The target is a response regulator receiver domain-containing protein from Leifsonia.

Target sequence: MVAETSGADILVVDDDPLIRATLTAALSSRGYRATATDDPRSLSAQADPDAVVLDAILPNCSLSECLGLLGHRSDGSRRPILVLSGSLTPPVDLAGTGIGYLTKPIPLGVFLDAVAELVASTSRAET

Starting minibinder sequence: SLKLKLDPNNPKDIKIIKKMIIDAIEDNPDADEDLIDKFKKKIDEATDAKDILKIAVEFIKKAPSDAVEELIEILLYLLN

Predicted starting complex, target first:
């Protein structure tokens, strides 16, 4: 993404409809194109979000499964993911993966800064 | 449960949630006064925490984006 307001496509994955609406509103306030789903398996092939904000606990998908489903863009490159969790310690080892992890409750500014870092990593070439 | 999280099923917490959200809506002087009054009345009339939170989310969608940051913060905190 080139513009300062970005317009990056961000997918929010969370099973709570109020959380989905709140996070998409937060992202839209900064110029992102935010969409949301309660099911990471419903991501269509035409939808190729630049980054994903992922709740660590979903009723039908473990965190490891969700990371696998969402971790690559259509061109095979890695898709940045930010995990939001109530747990101070990730349930899987995220070291060296580039996956972001924030512990709830998350201040709005911290959330938006983390998303901006994810988007910036997408726009730089990964070798 | 976390100390910072209110329980939407607790009647005492519903009253606190309602007050927090109404105060945050009122503290947005850049938002349209008619919009503020409309949503305060909707929240005052709601009896169910999920309805209160739904109404707050609808306010966020309609208000200027820089006027709703405190309310978004409250919702992120309540919905952990």
């Amino acid at each position: 993404m080139v513009a300062e307001t970005s317009g990056a496509d961000i997918l929010v994955v969370d099973d709570d409809p109020l959380i989905r609406a709140t996070l998409t509103a937060a992202l839209s306030s900064r110029g992102y194109r935010a969409t949301a789903t309660d099911d990471p398996r419903s991501l269509s092939a035409q939808a190729d979000p630049d980054a994903v904000v992922l709740d660590a606990i979903l009723p039908n998908c473990s965190l490891s499964e969700c990371l696998g489903l969402l971790g690559h863009r259509s061109d095979g490159s890695r898709r940045p993911i930010l995990v939001l969790s109530g747990s101070l310690t990730p349930p899987v080892d995220l070291a060296g993966t580039g996956i972001g992890y924030l512990t709830k409750p998350i201040p709005l500014g911290v959330f938006l800064d983390a998303v901006a870092e994810l988007v910036a990593s997408t726009s730089r070439a990964e070798t | 449960s976390l100390k910072l999280k209110l329980d939407p099923n607790n009647p005492k917490d519903i009253k606190i949630i309602k007050k927090m959200i109404i105060d945050a809506i009122e503290d947005n002087p850049d938002a349209d006064e008619d919009l503020i009054d409309k949503f305060k009345k909707k929240i005052d009339e709601a009896t169910d925490a999920k309805d209160i939170l739904k109404i707050a989310v609808e306010f966020i969608k309609k208000a200027p984006s820089d006027a709703v940051e405190e309310l978004i913060e409250i919702l992120l905190y309540l919905l952990n």

Every structure and every effect on binding described here was computed rather than measured.

The first design made two mutations in the binder, Lys50Leu and Leu75Asn. Lys50, on helix 3, had only grazed target Leu18, while Leu75, on helix 4, had rested against target Thr22. Predicted binding was weaker, so the starting sequence remained the parent, the best design on which to build. Leu50 made fuller contact with Leu18, but Asn75 scarcely reached Thr22. The loss of nonpolar packing on helix 4 may have outweighed the gain on helix 3.

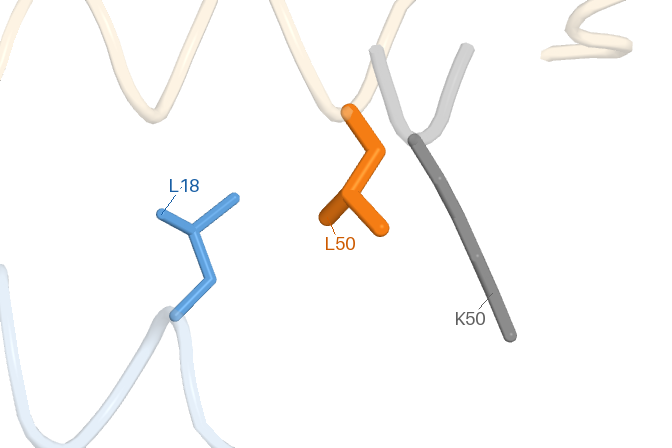
Lys50Leu beside target Leu18, with the old side chain gray, the new one orange and the target blue, as in all close-ups. Here and below, any dashes link polar atoms that lie close in one sampled model; the text goes by what most predictions agree on, which may be fewer bonds.

Lys54Pro and Leu79Ile came next. Lys54, on helix 3, had lain against target Leu18, and Leu79, on helix 4, against target Leu18 and Ile19. The calculation disfavored the pair. Pro54 kept little contact, Ile79 added target Thr22, and binder Ser65 gained a hydrogen bond to the backbone of target Ser29. Proline lacks the amide hydrogen that helps hold a helix together, making it a plausible culprit, though it was not tested alone.

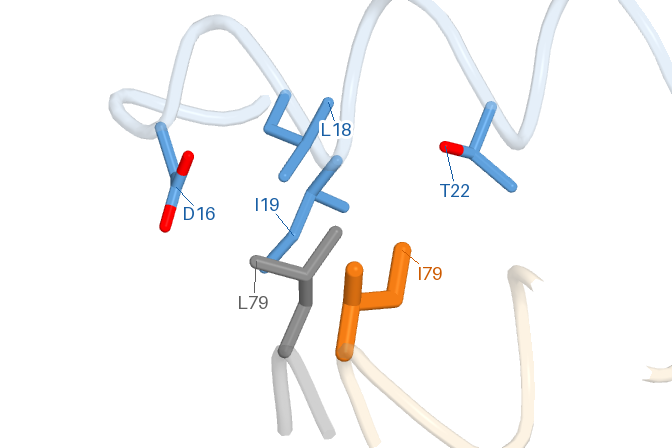
Leu79Ile with target Asp16, Leu18, Ile19 and Thr22.

The third design combined Val57Ile with Glu73Asp. Val57, on helix 3, had touched target Ala21. Glu73, on helix 4, had met Pro107 and Leu108 in a target loop and hydrogen-bonded to the Leu108 backbone. Predicted binding was essentially unchanged, and the parent stayed. The larger Ile57 also reached target Leu18, while the shorter Asp73 kept the hydrogen bond but lost Pro107. Either both effects were small or they cancelled.

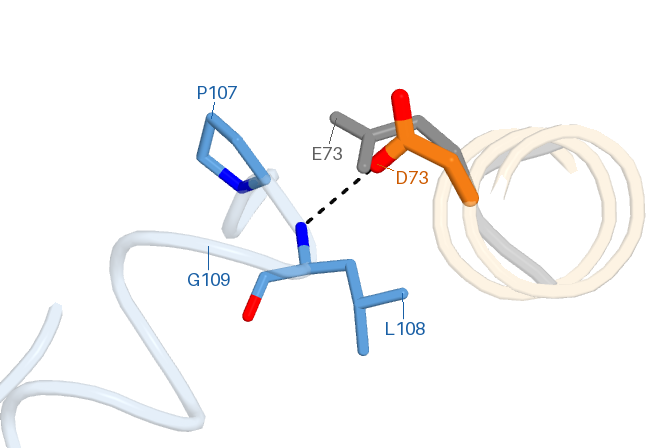
Glu73Asp with target Pro107, Leu108 and Gly109.

The fourth design carried Lys50Arg, Lys54Arg and Glu69Asp, each preserving charge. Both lysines had contacted target Leu18, Lys50 only faintly. Glu69, on helix 4, had formed a salt bridge with target Arg30 and leaned on target Leu108. This set was favored by the calculation and became the parent. Arg50 now lay against Leu18 and formed a salt bridge with target Asp16, while Arg54 and Asp69 kept their predecessors' contacts. Arginine can lay its hydrocarbon stem on a leucine while its charged tip reaches an acid. That is a likely source of the gain, although the three mutations were not separated.

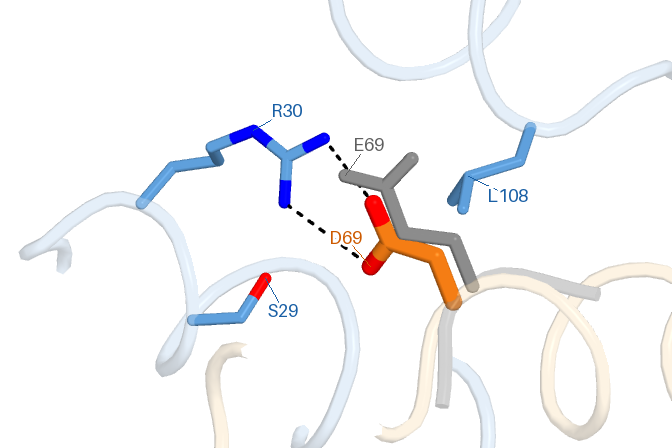
Glu69Asp with target Ser29, Arg30 and Leu108.

Arg50Asn, Lys61Met and Leu76Ile were then made together. Arg50 had bridged to target Asp16, Lys61 on helix 3 had brushed target Ala21, and Leu76 on helix 4 had nestled among target Thr22, Leu23 and Leu108. Predicted binding was far weaker. Met61 found target Ala25 and binder Leu79 added Thr22, but Asn50 lost the salt bridge and most contact with target Leu18, and Ile76 held only Leu108. Thinning the contacts at both 50 and 76 probably cost more than these additions returned.

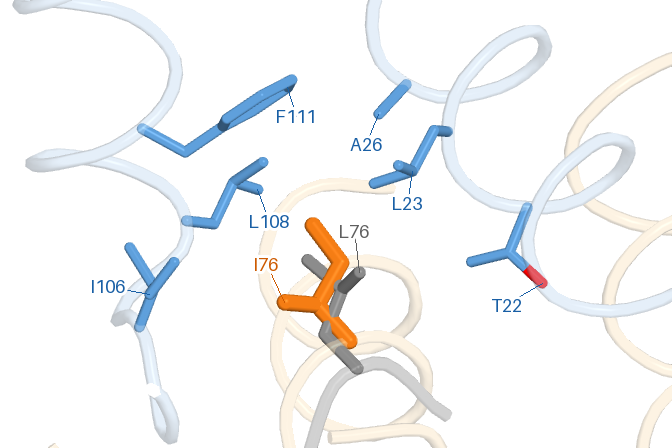
Leu76Ile with target Thr22, Leu23, Ala26, Ile106, Leu108 and Phe111.

The sixth design paired Asn28Val with Val57Ile. Asn28, in a binder loop, had made no lasting contact with the target, and Val57 had touched only target Ala21. The pair was computed to be favorable, and both mutations passed into the new parent. Val28 also stayed off the target, while Ile57 spanned target Leu18 and Ala21. An extra carbon may cover this nonpolar patch better. However, the same mutation had brought no net gain beside Glu73Asp in an earlier parent, so it cannot take sole credit.

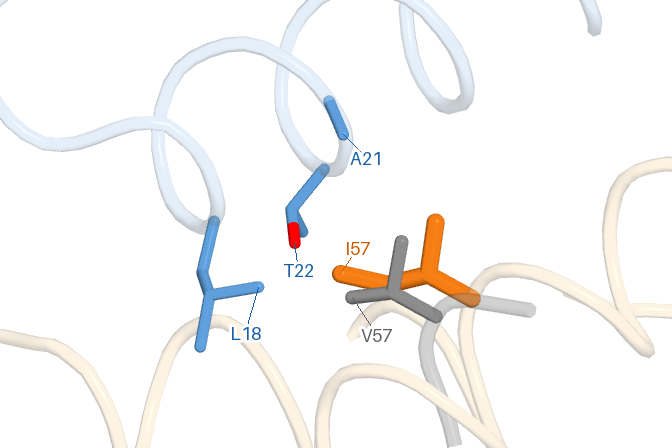
Val57Ile with target Leu18, Ala21 and Thr22.

Asp34Lys and Lys41Arg, both on helix 2, were tried with Glu73Asp. Of the old residues, only Glu73 had engaged the target, at Pro107 and Leu108. The calculation was indifferent, and none was kept. The new helix 2 residues made no steady contact, and Asp73 again preserved the backbone hydrogen bond, suggesting that its lost contact with Pro107 mattered little.

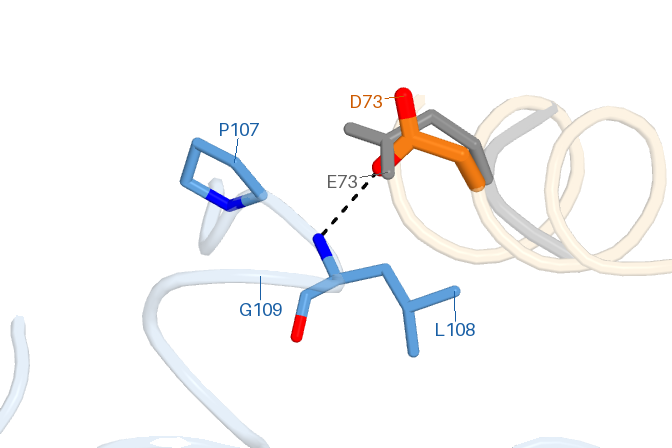
Glu73Asp beside target Pro107, Leu108 and Gly109.

The eighth design contained Arg50Lys, Glu73Asp and Leu76Ile. In the parent, Arg50 had paired with target Asp16, Glu73 had bonded to target Leu108, and Leu76 had touched target Thr22 and Leu108. The calculation strongly disfavored the combination. Lys50 retained target Leu18 but made no salt bridge despite its charge, Asp73 kept its bond, and Ile76 traded Thr22 for target Leu23. Since Glu73Asp had been tolerated, suspicion fell again on the missing bridge and on isoleucine at 76, which branches closer to the backbone than leucine and fills space differently.

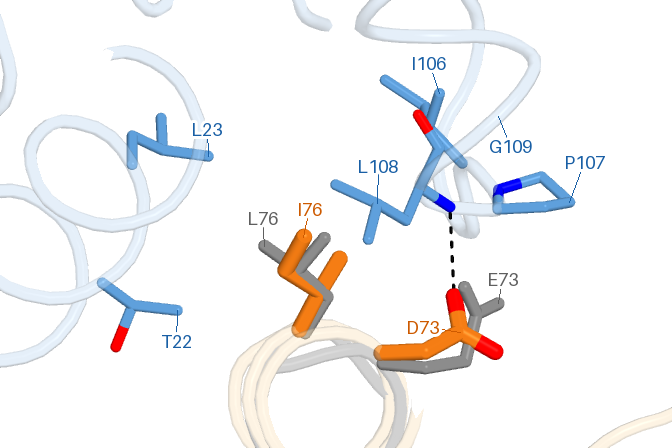
Leu76Ile and Glu73Asp with target Thr22, Leu23, Ile106, Pro107, Leu108 and Gly109.

Leu75Gln and Leu76Phe altered neighbors on helix 4. Both leucines had contacted target Thr22, and Leu76 also target Leu108. The result was computed to be unfavorable. Gln75 still met Thr22, and Phe76 added target Leu23, Pro107 and Phe111. Elsewhere, binder Ile57 shifted from target Leu18 to Thr22, Asp69 and Glu73 lost some packing, and binder Asn80 gained a hydrogen bond to the backbone of target Ile106. The bulky ring may have won its contacts by unsettling the surrounding fit, though the polar glutamine could also have contributed.

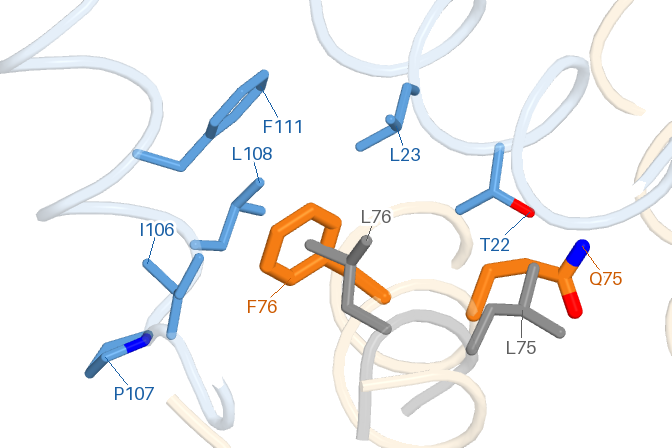
Leu76Phe and Leu75Gln with target Thr22, Leu23, Ile106, Pro107, Leu108 and Phe111.

The tenth design introduced Leu6Phe and Ala63His at binder loop positions that had made no persistent target contact. Predicted binding hardly moved, and the parent was retained. Neither new ring engaged the target, which probably explains the lack of effect.

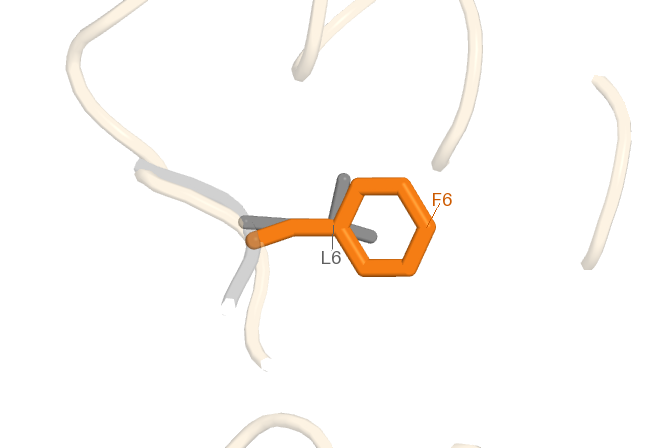
Leu6Phe, with no target residue near enough to be drawn.

Leu2Tyr and Ser65Val also fell in binder loops. Leu2 had no regular partner on the target, and Ser65 had just skimmed target Ser29. The pair was computed to be neutral and was not adopted. Tyr2 remained out of contact, while Val65 settled against Ser29. A nonpolar group may gain little by covering a small polar side chain.

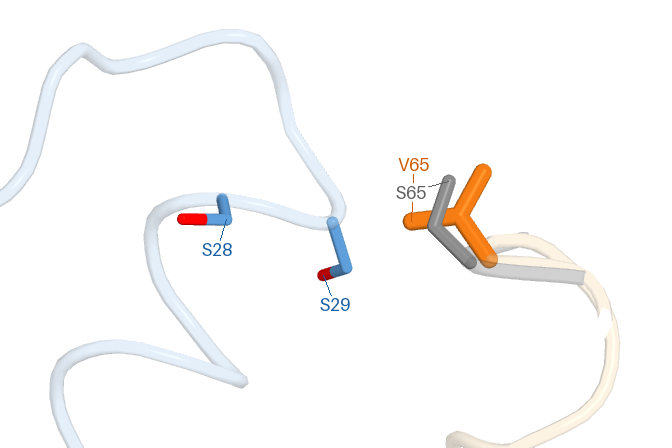
Ser65Val with target Ser28 and Ser29.

The twelfth design brought together Ser65Gly, Glu73Asp and Leu75Val. Ser65 had grazed target Ser29, Glu73 had held target Pro107 and Leu108, and Leu75 had covered target Thr22. The calculation preferred neither design, so the parent stood. Gly65 stayed marginal, Asp73 kept the hydrogen bond, and Val75 still covered Thr22, although binder Leu53 lost target Leu18. A smaller nonpolar residue therefore seemed adequate at 75.

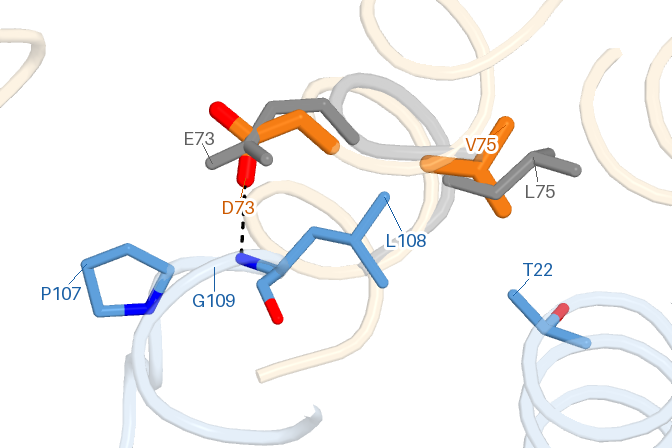
Glu73Asp and Leu75Val with target Thr22, Pro107, Leu108 and Gly109.

Ala67Gly, Glu70Lys and Glu73Asp followed. Ala67, in a loop, and Glu70, on helix 4, had lacked stable contacts, whereas Glu73 had bonded to target Leu108. Predicted binding stayed about level, leaving the parent in place. Asp73 maintained that bond, and the other two found no partner. Even a charge reversal on helix 4 appeared tolerable at a position outside the interface.

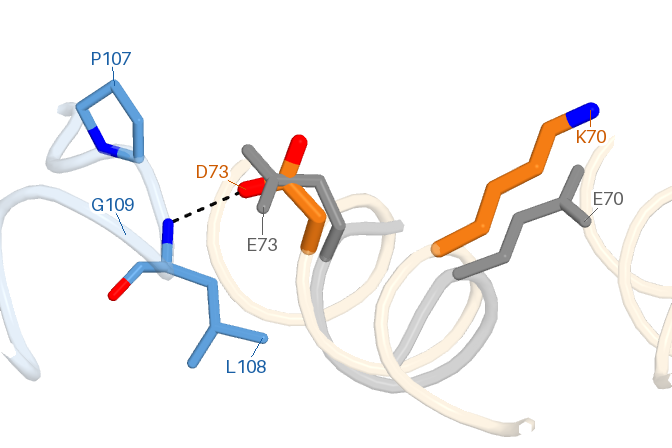
Glu73Asp and Glu70Lys with target Pro107, Leu108 and Gly109.

The fourteenth design carried Ile57Val, Ser65Tyr and Ile72Ser. Ile57 had spanned target Leu18 and Ala21, Ser65 had brushed target Ser29, and Ile72, on helix 4, had sat against target Ala25, Ala26 and Leu108. The set was computed to be highly unfavorable. Tyr65 leaned on Ser29, but Ser72 made only glancing contact with target Thr22 and Leu108, and neither Val57 nor binder Leu53 held Leu18. A small polar serine is poorly suited to covering alanines and a leucine, so Ile72Ser was a likely cause, perhaps compounded by the losses on helix 3.

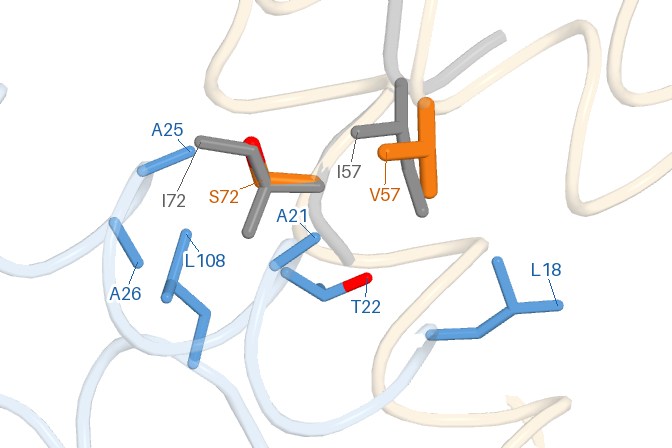
Ile72Ser and Ile57Val with target Leu18, Ala21, Thr22, Ala25, Ala26 and Leu108.

Glu73Ser was next combined with Leu76Phe. Glu73 had supplied the hydrogen bond to target Leu108, and Leu76 had fitted between that residue and target Thr22. Predicted binding was weaker than the parent's. Ser73 lost the bond and nearly all contact, while Phe76 added target Leu23, Ala26 and Phe111. Once more, the ring's wider reach came with no overall benefit. The missing bond, a poor fit of the ring or both could have been responsible.

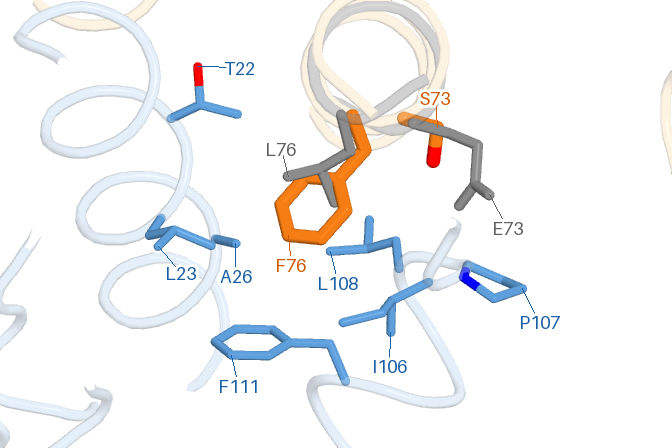
Leu76Phe and Glu73Ser with target Thr22, Leu23, Ala26, Ile106, Pro107, Leu108 and Phe111.

The sixteenth design made Leu53Phe, Arg54Ile and Leu79Ile. All three old residues had touched target Leu18, Arg54 only lightly in this parent, and Leu79 had also met target Ile19. The calculation disfavored them. Phe53 stayed on Leu18 and Ile54 remained marginal, but Ile79 exchanged Leu18 for target Thr22. Binder Ile57, Leu75 and Asn80 lost target Leu18, Thr22 and Lys104, respectively. All the replacements were hydrophobic, which suggests that shape matters around Leu18 as well as nonpolar character.

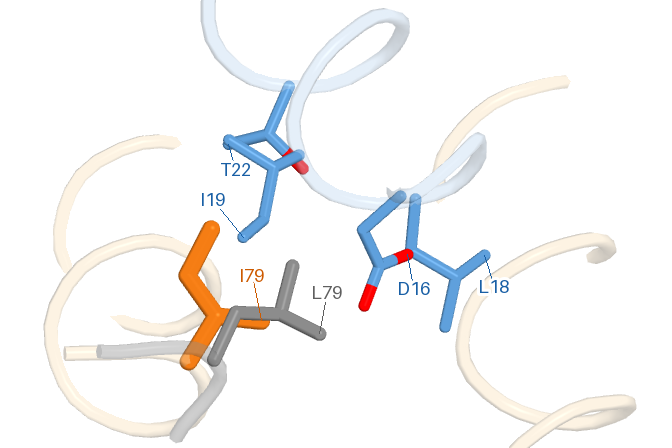
Leu79Ile beside target Asp16, Leu18, Ile19 and Thr22.

Ser65Val and Glu73Asp were then paired. Ser65 had lain at the fringe of target Ser29, and Glu73 against target Pro107 and Leu108. Predicted binding was much the same, and neither was carried forward. Val65 made fuller contact with Ser29, and Asp73 kept its bond to Leu108, consistent with each being nearly neutral.

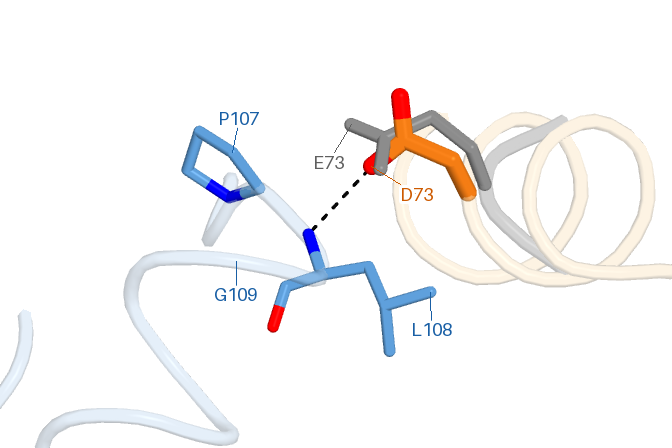
Glu73Asp near target Pro107, Leu108 and Gly109.

The eighteenth design contained Lys18Arg on the binder's helix 1, with Leu53Ile and Ile55Ala on helix 3. Only Leu53 had been in steady contact, with target Leu18. The calculation found no appreciable difference, and the parent remained. Ile53 preserved that contact and the other two made none, so position 53 appeared to accept another aliphatic residue of the same size.

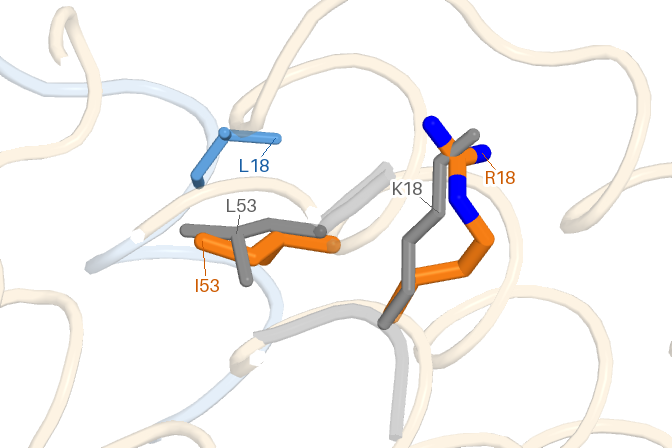
Binder Leu53Ile and Lys18Arg with target Leu18.

Arg50Met, Glu73Val and Leu75His made up the nineteenth design. Arg50 had engaged target Asp16 and Leu18, Glu73 target Pro107 and Leu108, and Leu75 target Thr22. This design was heavily disfavored by the calculation. The binder could not be placed reliably on the target, so no new contacts could explain the result. Methionine cannot form a salt bridge and a valine side chain cannot hydrogen-bond, so removing both polar anchors at once is a plausible cause.

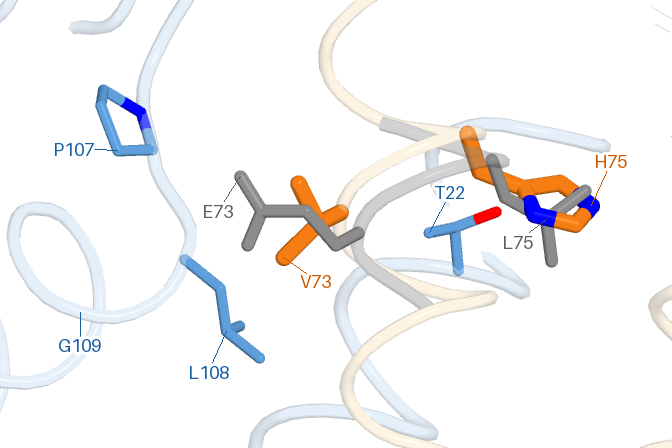
Glu73Val and Leu75His with target Thr22, Pro107, Leu108 and Gly109.

The best design overall was the sixth, which inherited Lys50Arg, Lys54Arg and Glu69Asp and added Asn28Val and Val57Ile. Its predicted binding was far stronger than that of the starting binder, and its interface was modelled with confidence.

Final sequence: SLKLKLDPNNPKDIKIIKKMIIDAIEDVPDADEDLIDKFKKKIDEATDARDILRIAIEFIKKAPSDAVDELIEILLYLLN

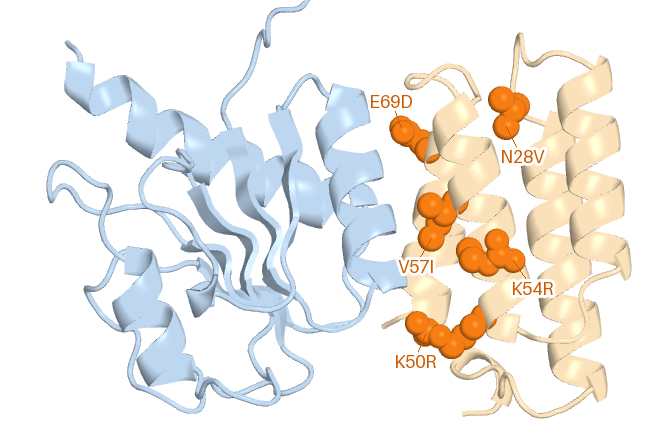
The whole final complex, with the target pale blue, the binder pale orange and the side chains that differ from the start as orange spheres.

For this target, the predictions favored aliphatic side chains on binder helices 3 and 4. Leu53, Ile57 and Leu79 gathered around target Leu18, while Ile72, Leu75 and Leu76 covered target Thr22, Ala25, Ala26 and Leu108. Polar residues completed the interface: Arg50 paired with target Asp16, Asp69 paired with target Arg30, and either glutamate or aspartate at 73 bonded to the backbone of target Leu108. Binder Asn80 rested on target Lys104 and Pro105 but was never varied. Isoleucine was tolerated at 53 and valine at 75, and most changes outside the interface made little difference.

The calculation disfavored designs that replaced Arg50, even with lysine, exchanged Leu76 for isoleucine or phenylalanine, put polar residues at 72 or 75, or removed the acid at 73. The same held for designs combining isoleucine at 79 with proline at 54, or with phenylalanine at 53 and isoleucine at 54. Because these mutations always came in groups, each warning is an inference, but together the predictions favored closely fitting aliphatic packing with both salt bridges and the backbone hydrogen bond intact.